Side-chain replacements in a minibinder against acylphosphatase

The target is an acylphosphatase from the PVC group.

Target sequence: MSAETTHLQARFHGRVQGVGFRFYTIQLARGYAVSGFVRNEADGTVWLEAEGEEAEVKRFLGALREGMSAFIRQCDETYGCREPQFSGFNLG

Starting binder sequence: DKEKKKEIFKKFYLMMYKLLEKAIKFYNGNNSISIEEIKKELNELLEIIYKAPFPDDDDDDEDSESFWFAIYLGDFFRIIRKLIEEAKKR

Predicted structure:
């Protein structure tokens, strides 16, 4: 039961606040076996953390970047591995 | 304000539908339409949307217009890219 899971940390730059980004992310996450959160940052970026099976997390991020591509100019992503810490997918 | 957002999104829906119609004509063999023209217009639309004068003094997470626009925009890109990719195979 204590298997480590893939942990994504991502920061989105661009016109990413005020355009429905966070609600889009939460709705999208319902179609993937991922848990985590998304929040607006004071510097105008959006911060995302997600955990799950590696392929699922990568598919989730890919779908998010495609769907919001009109608003994203840069995505800084880092993958790690750790014990699961999130339940559901929420606003952070 | 919400009314300004609705008018901006209405413009974008119209631009998206016009480009989709053009992409479908291209896919169906219209010789007066090129893949380069469609790609160029798609990039132009992306820039227009990115630079749009949204009233953004509040990231309104309960703003259904922004939420649904994001959903439709994502679907639109997926369809356009698929049409372009399928046309390349022909």

All structures and effects described here come from computation, and none was measured in an experiment.

What does I49P do to the starting binder? It is predicted to weaken binding greatly. Ile49, in the binder's second helix, rests against the target's Phe71, and with proline no reliable complex emerges. Proline lacks a backbone NH for helical hydrogen bonding, so it probably distorts the helix as well as removing a hydrophobic contact.

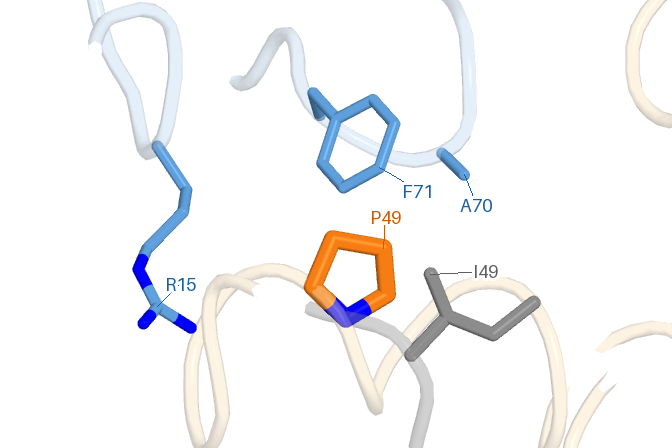
I49P, overlaid on the earlier pose near target Arg15, Ala70 and Phe71, with the old side chain gray, the new one orange and target residues blue. In every panel, a dashed line is a polar contact in that particular model; some don't hold up in repeat predictions, and the text doesn't count them.

How does I49F+D61Q fare? Predicted affinity falls. The binder's Ile49 meets target Phe71, while its loop residue Asp61 forms a salt bridge with target Arg22 and touches Phe23. The variant's placement is uncertain. A bulky ring may fit poorly, and glutamine cannot pair charges with arginine, but either replacement could be responsible.

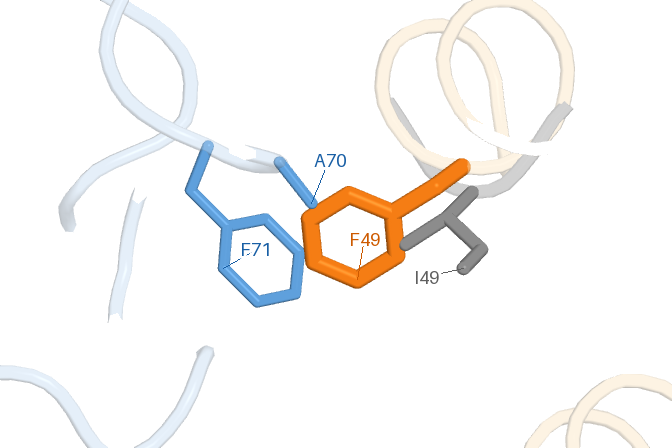
I49F, overlaid on the earlier pose near target Ala70 and Phe71.

What happens with Y50D+F67W? The result is a large predicted loss. Tyr50, in the binder's second helix, lies against target Gly14, Arg15, Phe71 and Arg73, and Phe67, in its third, covers target Phe23, Tyr24 and Gln27. No dependable pose remains. Aspartate plausibly cannot replace the tyrosine's broad surface, though tryptophan may also crowd its site.

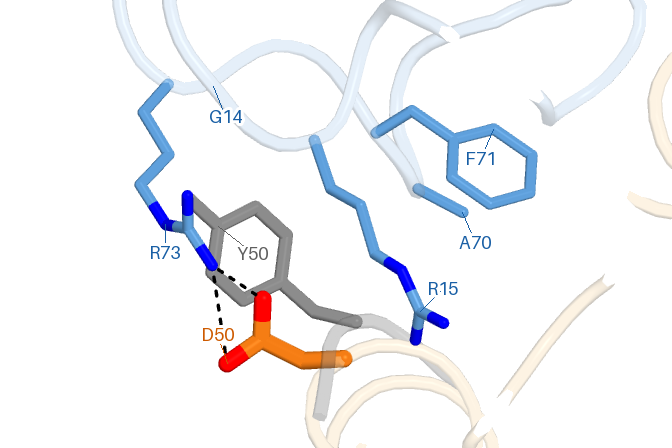
Y50D with target Gly14, Arg15, Ala70, Phe71 and Arg73.

What comes of D56H+F69Y? This variant is expected to be a weaker binder. The binder's loop residue Asp56 has no lasting target contact, and its third-helix Phe69 only grazes target Phe71. Such sparse contacts do not explain why the variant cannot be placed with confidence, and the starting design stays.

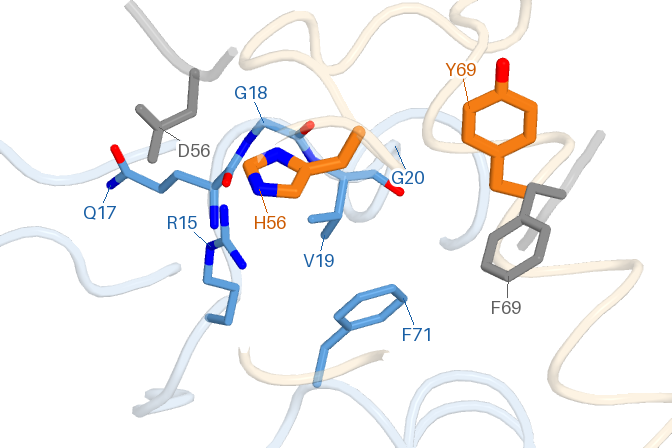
D56H+F69Y, overlaid on the earlier pose near target Arg15, Gly18 and Phe71.

What is the effect of F67N+E85R? It is predicted to improve binding and becomes the best design so far. In the binder's third helix, Asn67 keeps only target Phe23 of the phenylalanine's partners. Arg85 brushes target Glu66, offering an opposite charge where Glu85 made no stable contact. The binder's loop also gains bonds, from Phe54 and Asp56 to target Arg15 and from Asp57 to target Gly18. Neither replacement can be credited alone.

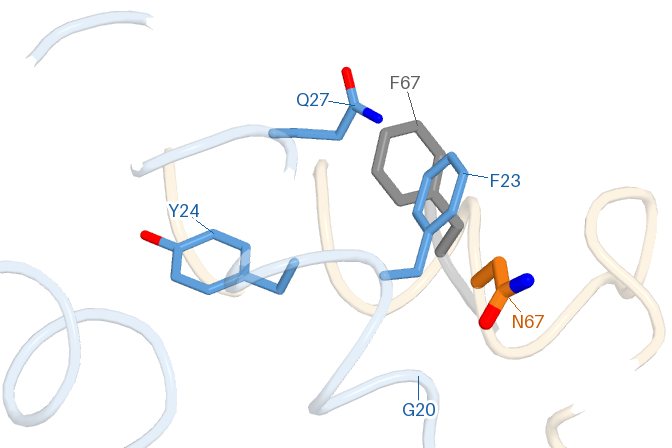
F67N with target Gly20, Phe23, Tyr24 and Gln27.

How does Y50F+I71F compare with this design? It is predicted to impair binding. The binder's Phe50 preserves the tyrosine's packing but loses its hydrogen bonds with target Arg15. In the third helix, Ile71 contacts target Phe23, Tyr24 and Gln27, whereas phenylalanine reaches only Phe23. Lost polar bonding, poorer packing or both may be the cause.

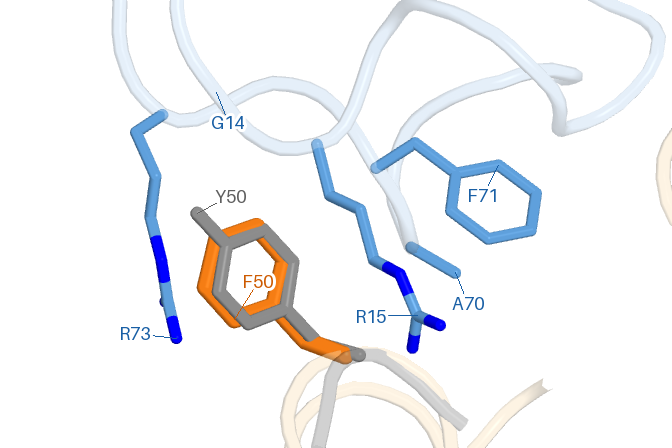
Y50F with target Gly14, Arg15, Ala70, Phe71 and Arg73.

What does I71M do on its own? Predicted affinity is about the same, and Ile71 is kept. Methionine meets the same target residues, Phe23, Tyr24 and Gln27, suggesting that a flexible hydrophobic chain serves here as well as a branched one.

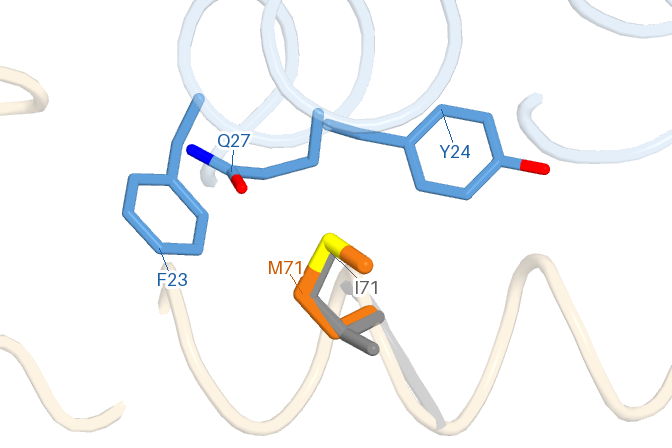
I71M with target Phe23, Tyr24 and Gln27.

What follows from F54Q+G74T? Predicted affinity falls sharply, and no trustworthy pose is found. The binder's loop residue Phe54 lies against target Arg15 and bonds to it through its backbone. Its Gly74, in the third helix, just skims target Tyr24, Gly67 and Met68. Glutamine removes a ring that suits arginine's flat end, while threonine adds bulk where room may be scarce, and this trial cannot separate them.

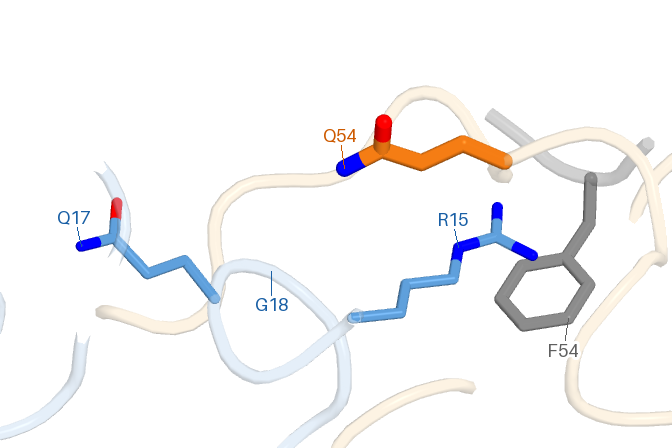
F54Q, overlaid on the earlier pose near target Arg15, Gln17 and Gly18.

How does G74Q fare alone? It is predicted to weaken binding severely. Glycine's light contact with target Tyr24, Gly67 and Met68 gives way to an unresolved binding arrangement. Having no side chain probably lets the binder's helix approach the target closely.

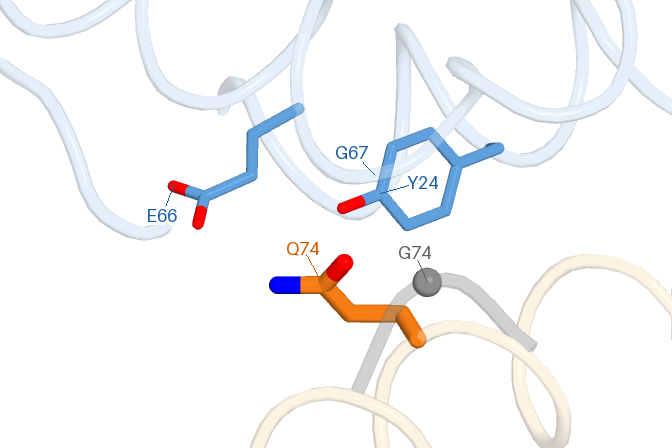
G74Q with target Tyr24, Glu66 and Gly67.

What about D59N+R78I? Predicted binding hardly changes, and the pair is not kept. Asn59 gives up the contacts that the binder's Asp59 makes with target Gly18, Arg22 and Asn40. However, neighboring Asp58 takes over at Gly18 and Arg22, so the acidic loop seems able to compensate. In the third helix, Ile78 touches target Glu66 as arginine does.

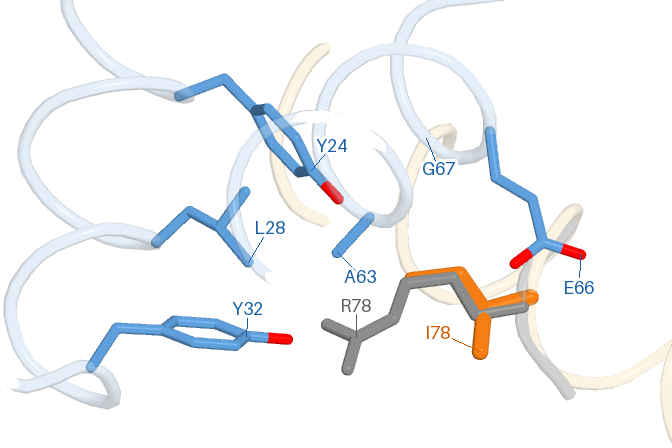
R78I with target Tyr24, Leu28, Tyr32, Ala63, Glu66 and Gly67.

Where does D60L+A70L lead? The variant is expected to be a much weaker binder. In the binder's loop, Leu60 trades a salt bridge with target Arg22 for packing against Arg22 and Leu91. In its third helix, Leu70 extends beyond alanine's partner, target Gly20, to Val19 and Phe71. Meanwhile, binder Phe54 and Asp56 lose their bonds to target Arg15. Crowding, the missing charge or both may outweigh the added contacts.

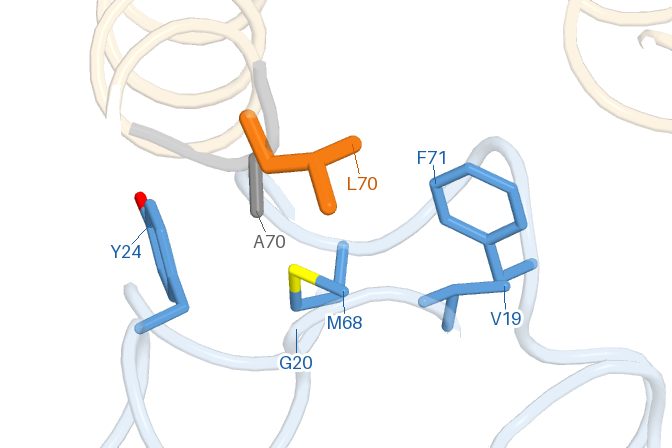
A70L with target Val19, Gly20, Tyr24, Met68 and Phe71.

What results from E47Y+I71V? There is no clear predicted gain or loss, so neither is carried forward. Tyr47, in the binder's second helix, drops glutamate's salt bridge with target Arg73. The shorter Val71 keeps target Phe23 and Tyr24 but misses Gln27. Both lost contacts appear dispensable, at least in this combination.

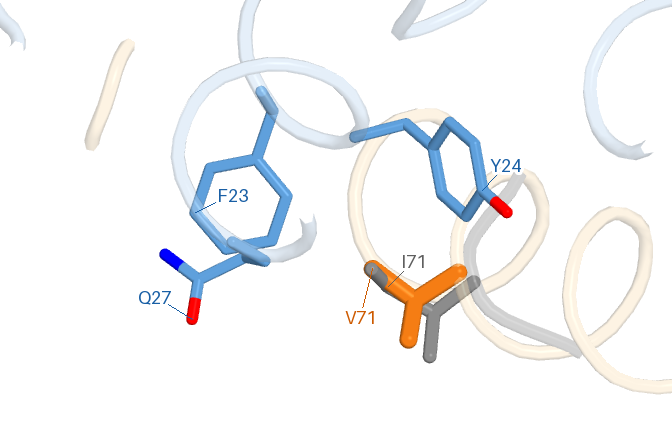
I71V with target Phe23, Tyr24 and Gln27.

How does D56Q+G74L turn out? It is predicted to impair binding. The binder's Gln56 loses aspartate's salt bridge to target Arg15. Leu74 reaches target Tyr24, Gln27 and Leu28, but the binder shifts, and its Tyr50 loses touch with target Gly14. Leucine may gain room only by displacing the binder, though the loop replacement could also contribute.

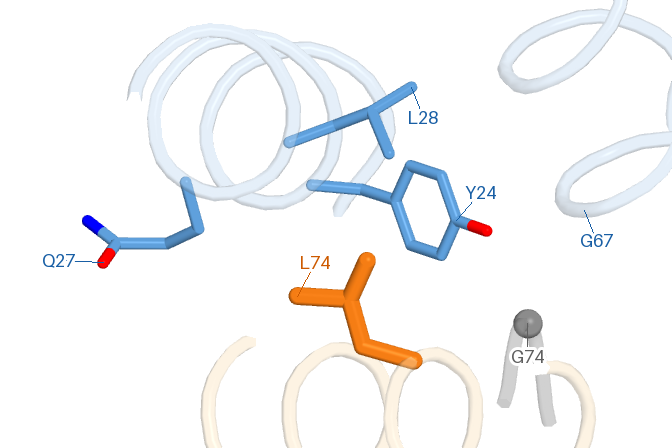
G74L with target Tyr24, Gln27, Leu28 and Gly67.

What happens with G74Y? The predicted loss is large. With a ring where the binder's glycine sits near target Tyr24, Gly67 and Met68, no convincing complex forms. Polar, aliphatic and aromatic replacements here have all accompanied losses, which points to a lack of space.

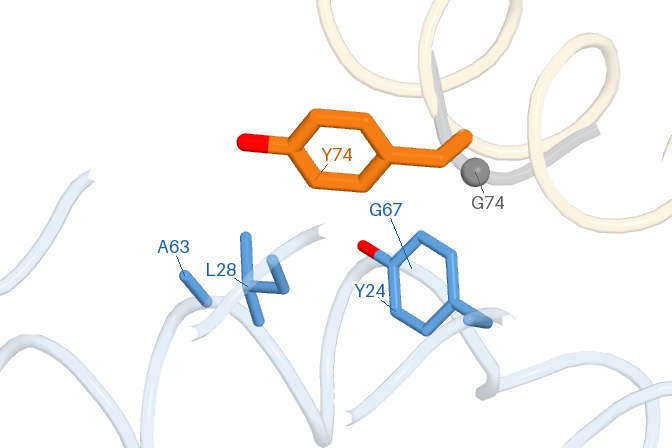
G74Y with target Tyr24, Leu28, Ala63 and Gly67.

What does A70Q bring? Predicted affinity falls. The binder's Gln70 keeps target Gly20, adds Tyr24 and Met68, and hydrogen-bonds to the backbone of Gly67. Yet, as in the leucine variant, binder Tyr50 leaves target Gly14, and loop bonds to target Arg15 disappear. A longer side chain here seems to disturb the neighboring fit.

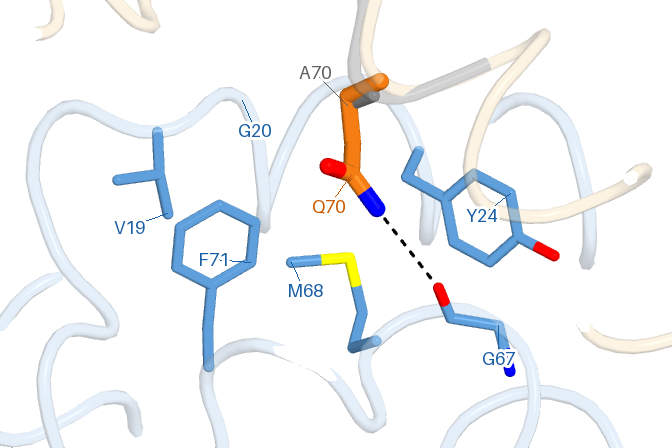
A70Q with target Val19, Gly20, Tyr24, Gly67, Met68 and Phe71.

What is the outcome of R81Y? It is predicted to strengthen binding, giving a new best design so far. Arg81, in the binder's third helix, forms a salt bridge and a hydrogen bond with target Glu66. Tyrosine instead lies across target Glu66 and Ser69, bonding to the serine, while binder Arg78 gains target Tyr32 and Ala63. A ring with a polar tip may suit this surface better, despite the loss of loop bonds to target Arg15 and Gly18.

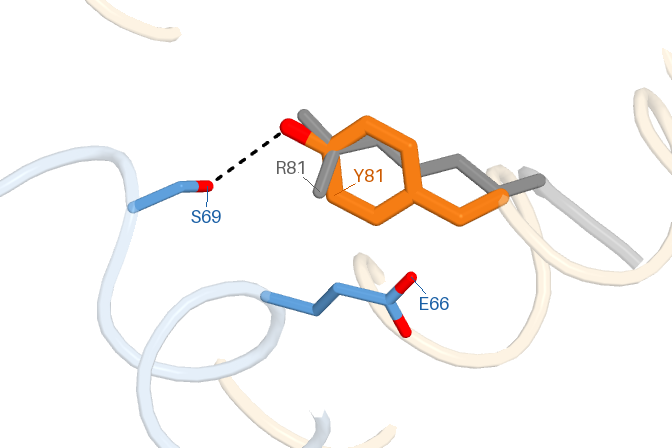
R81Y with target Glu66 and Ser69.

How does L46K+N67H affect that design? Predicted affinity rises, and both replacements are kept. Lys46, in the binder's second helix, touches target Ser69 and Ala70 as leucine does, presumably through its hydrocarbon stem. His67, like asparagine, meets target Phe23. Binder Asp61 gains a salt bridge with target Arg22, while Tyr81 loses target Ser69. These contacts do not reveal which replacement helps.

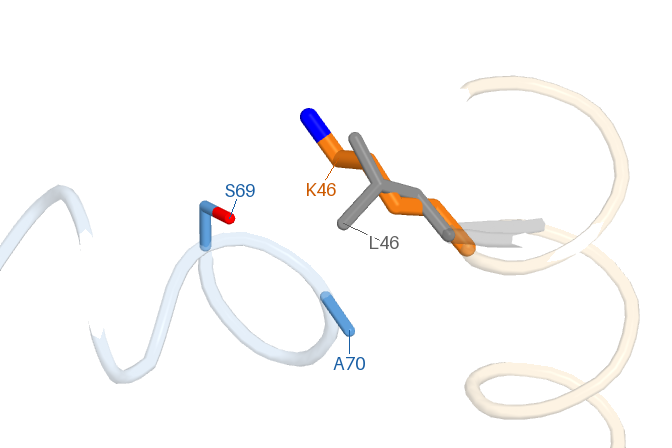
L46K with target Ser69 and Ala70.

The best design overall carries L46K+F67H+R81Y+E85R. It has a confidently modelled interface and is expected to be a much stronger binder than the starting design.

Final binder sequence: DKEKKKEIFKKFYLMMYKLLEKAIKFYNGNNSISIEEIKKELNELKEIIYKAPFPDDDDDDEDSESHWFAIYLGDFFRIIYKLIREAKKR

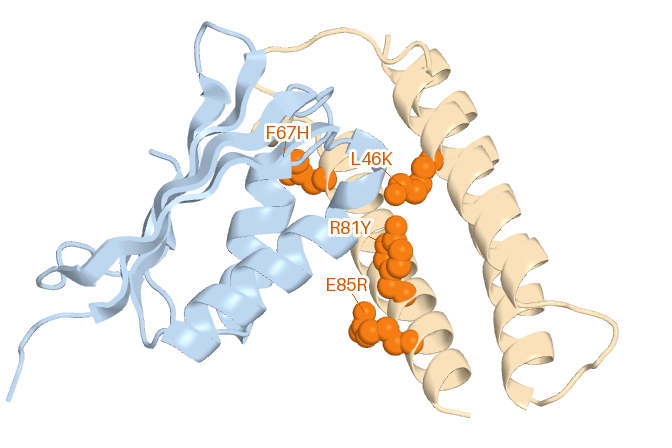
The final complex, with the target pale blue, the binder pale orange and side chains that differ from the start as orange spheres.

What does this target want from a binder? The predictions favor hydrophobic cover for the target's Ala70 and Phe71, supplied by binder Ile49, Tyr50, Phe54, Leu73 and Phe77. Tyr50 and Phe54, together with the backbone of Ala52, also hold target Arg15. Against target Phe23 and Tyr24, they favor a moderate aliphatic side chain at binder position 71, and the best designs have asparagine or histidine at 67.

They also favor an acidic binder loop near target Arg22, and Tyr81 and Arg85 beside target Glu66, with Arg85 forming a salt bridge in the final design. Binder positions 70 and 74 do best as alanine and glycine, even when larger residues add contacts. Bulk at those two positions and proline at 49 are the clearest things to avoid, and replacing the aromatic residues at 50 or 54, tried only in pairs, also looks risky.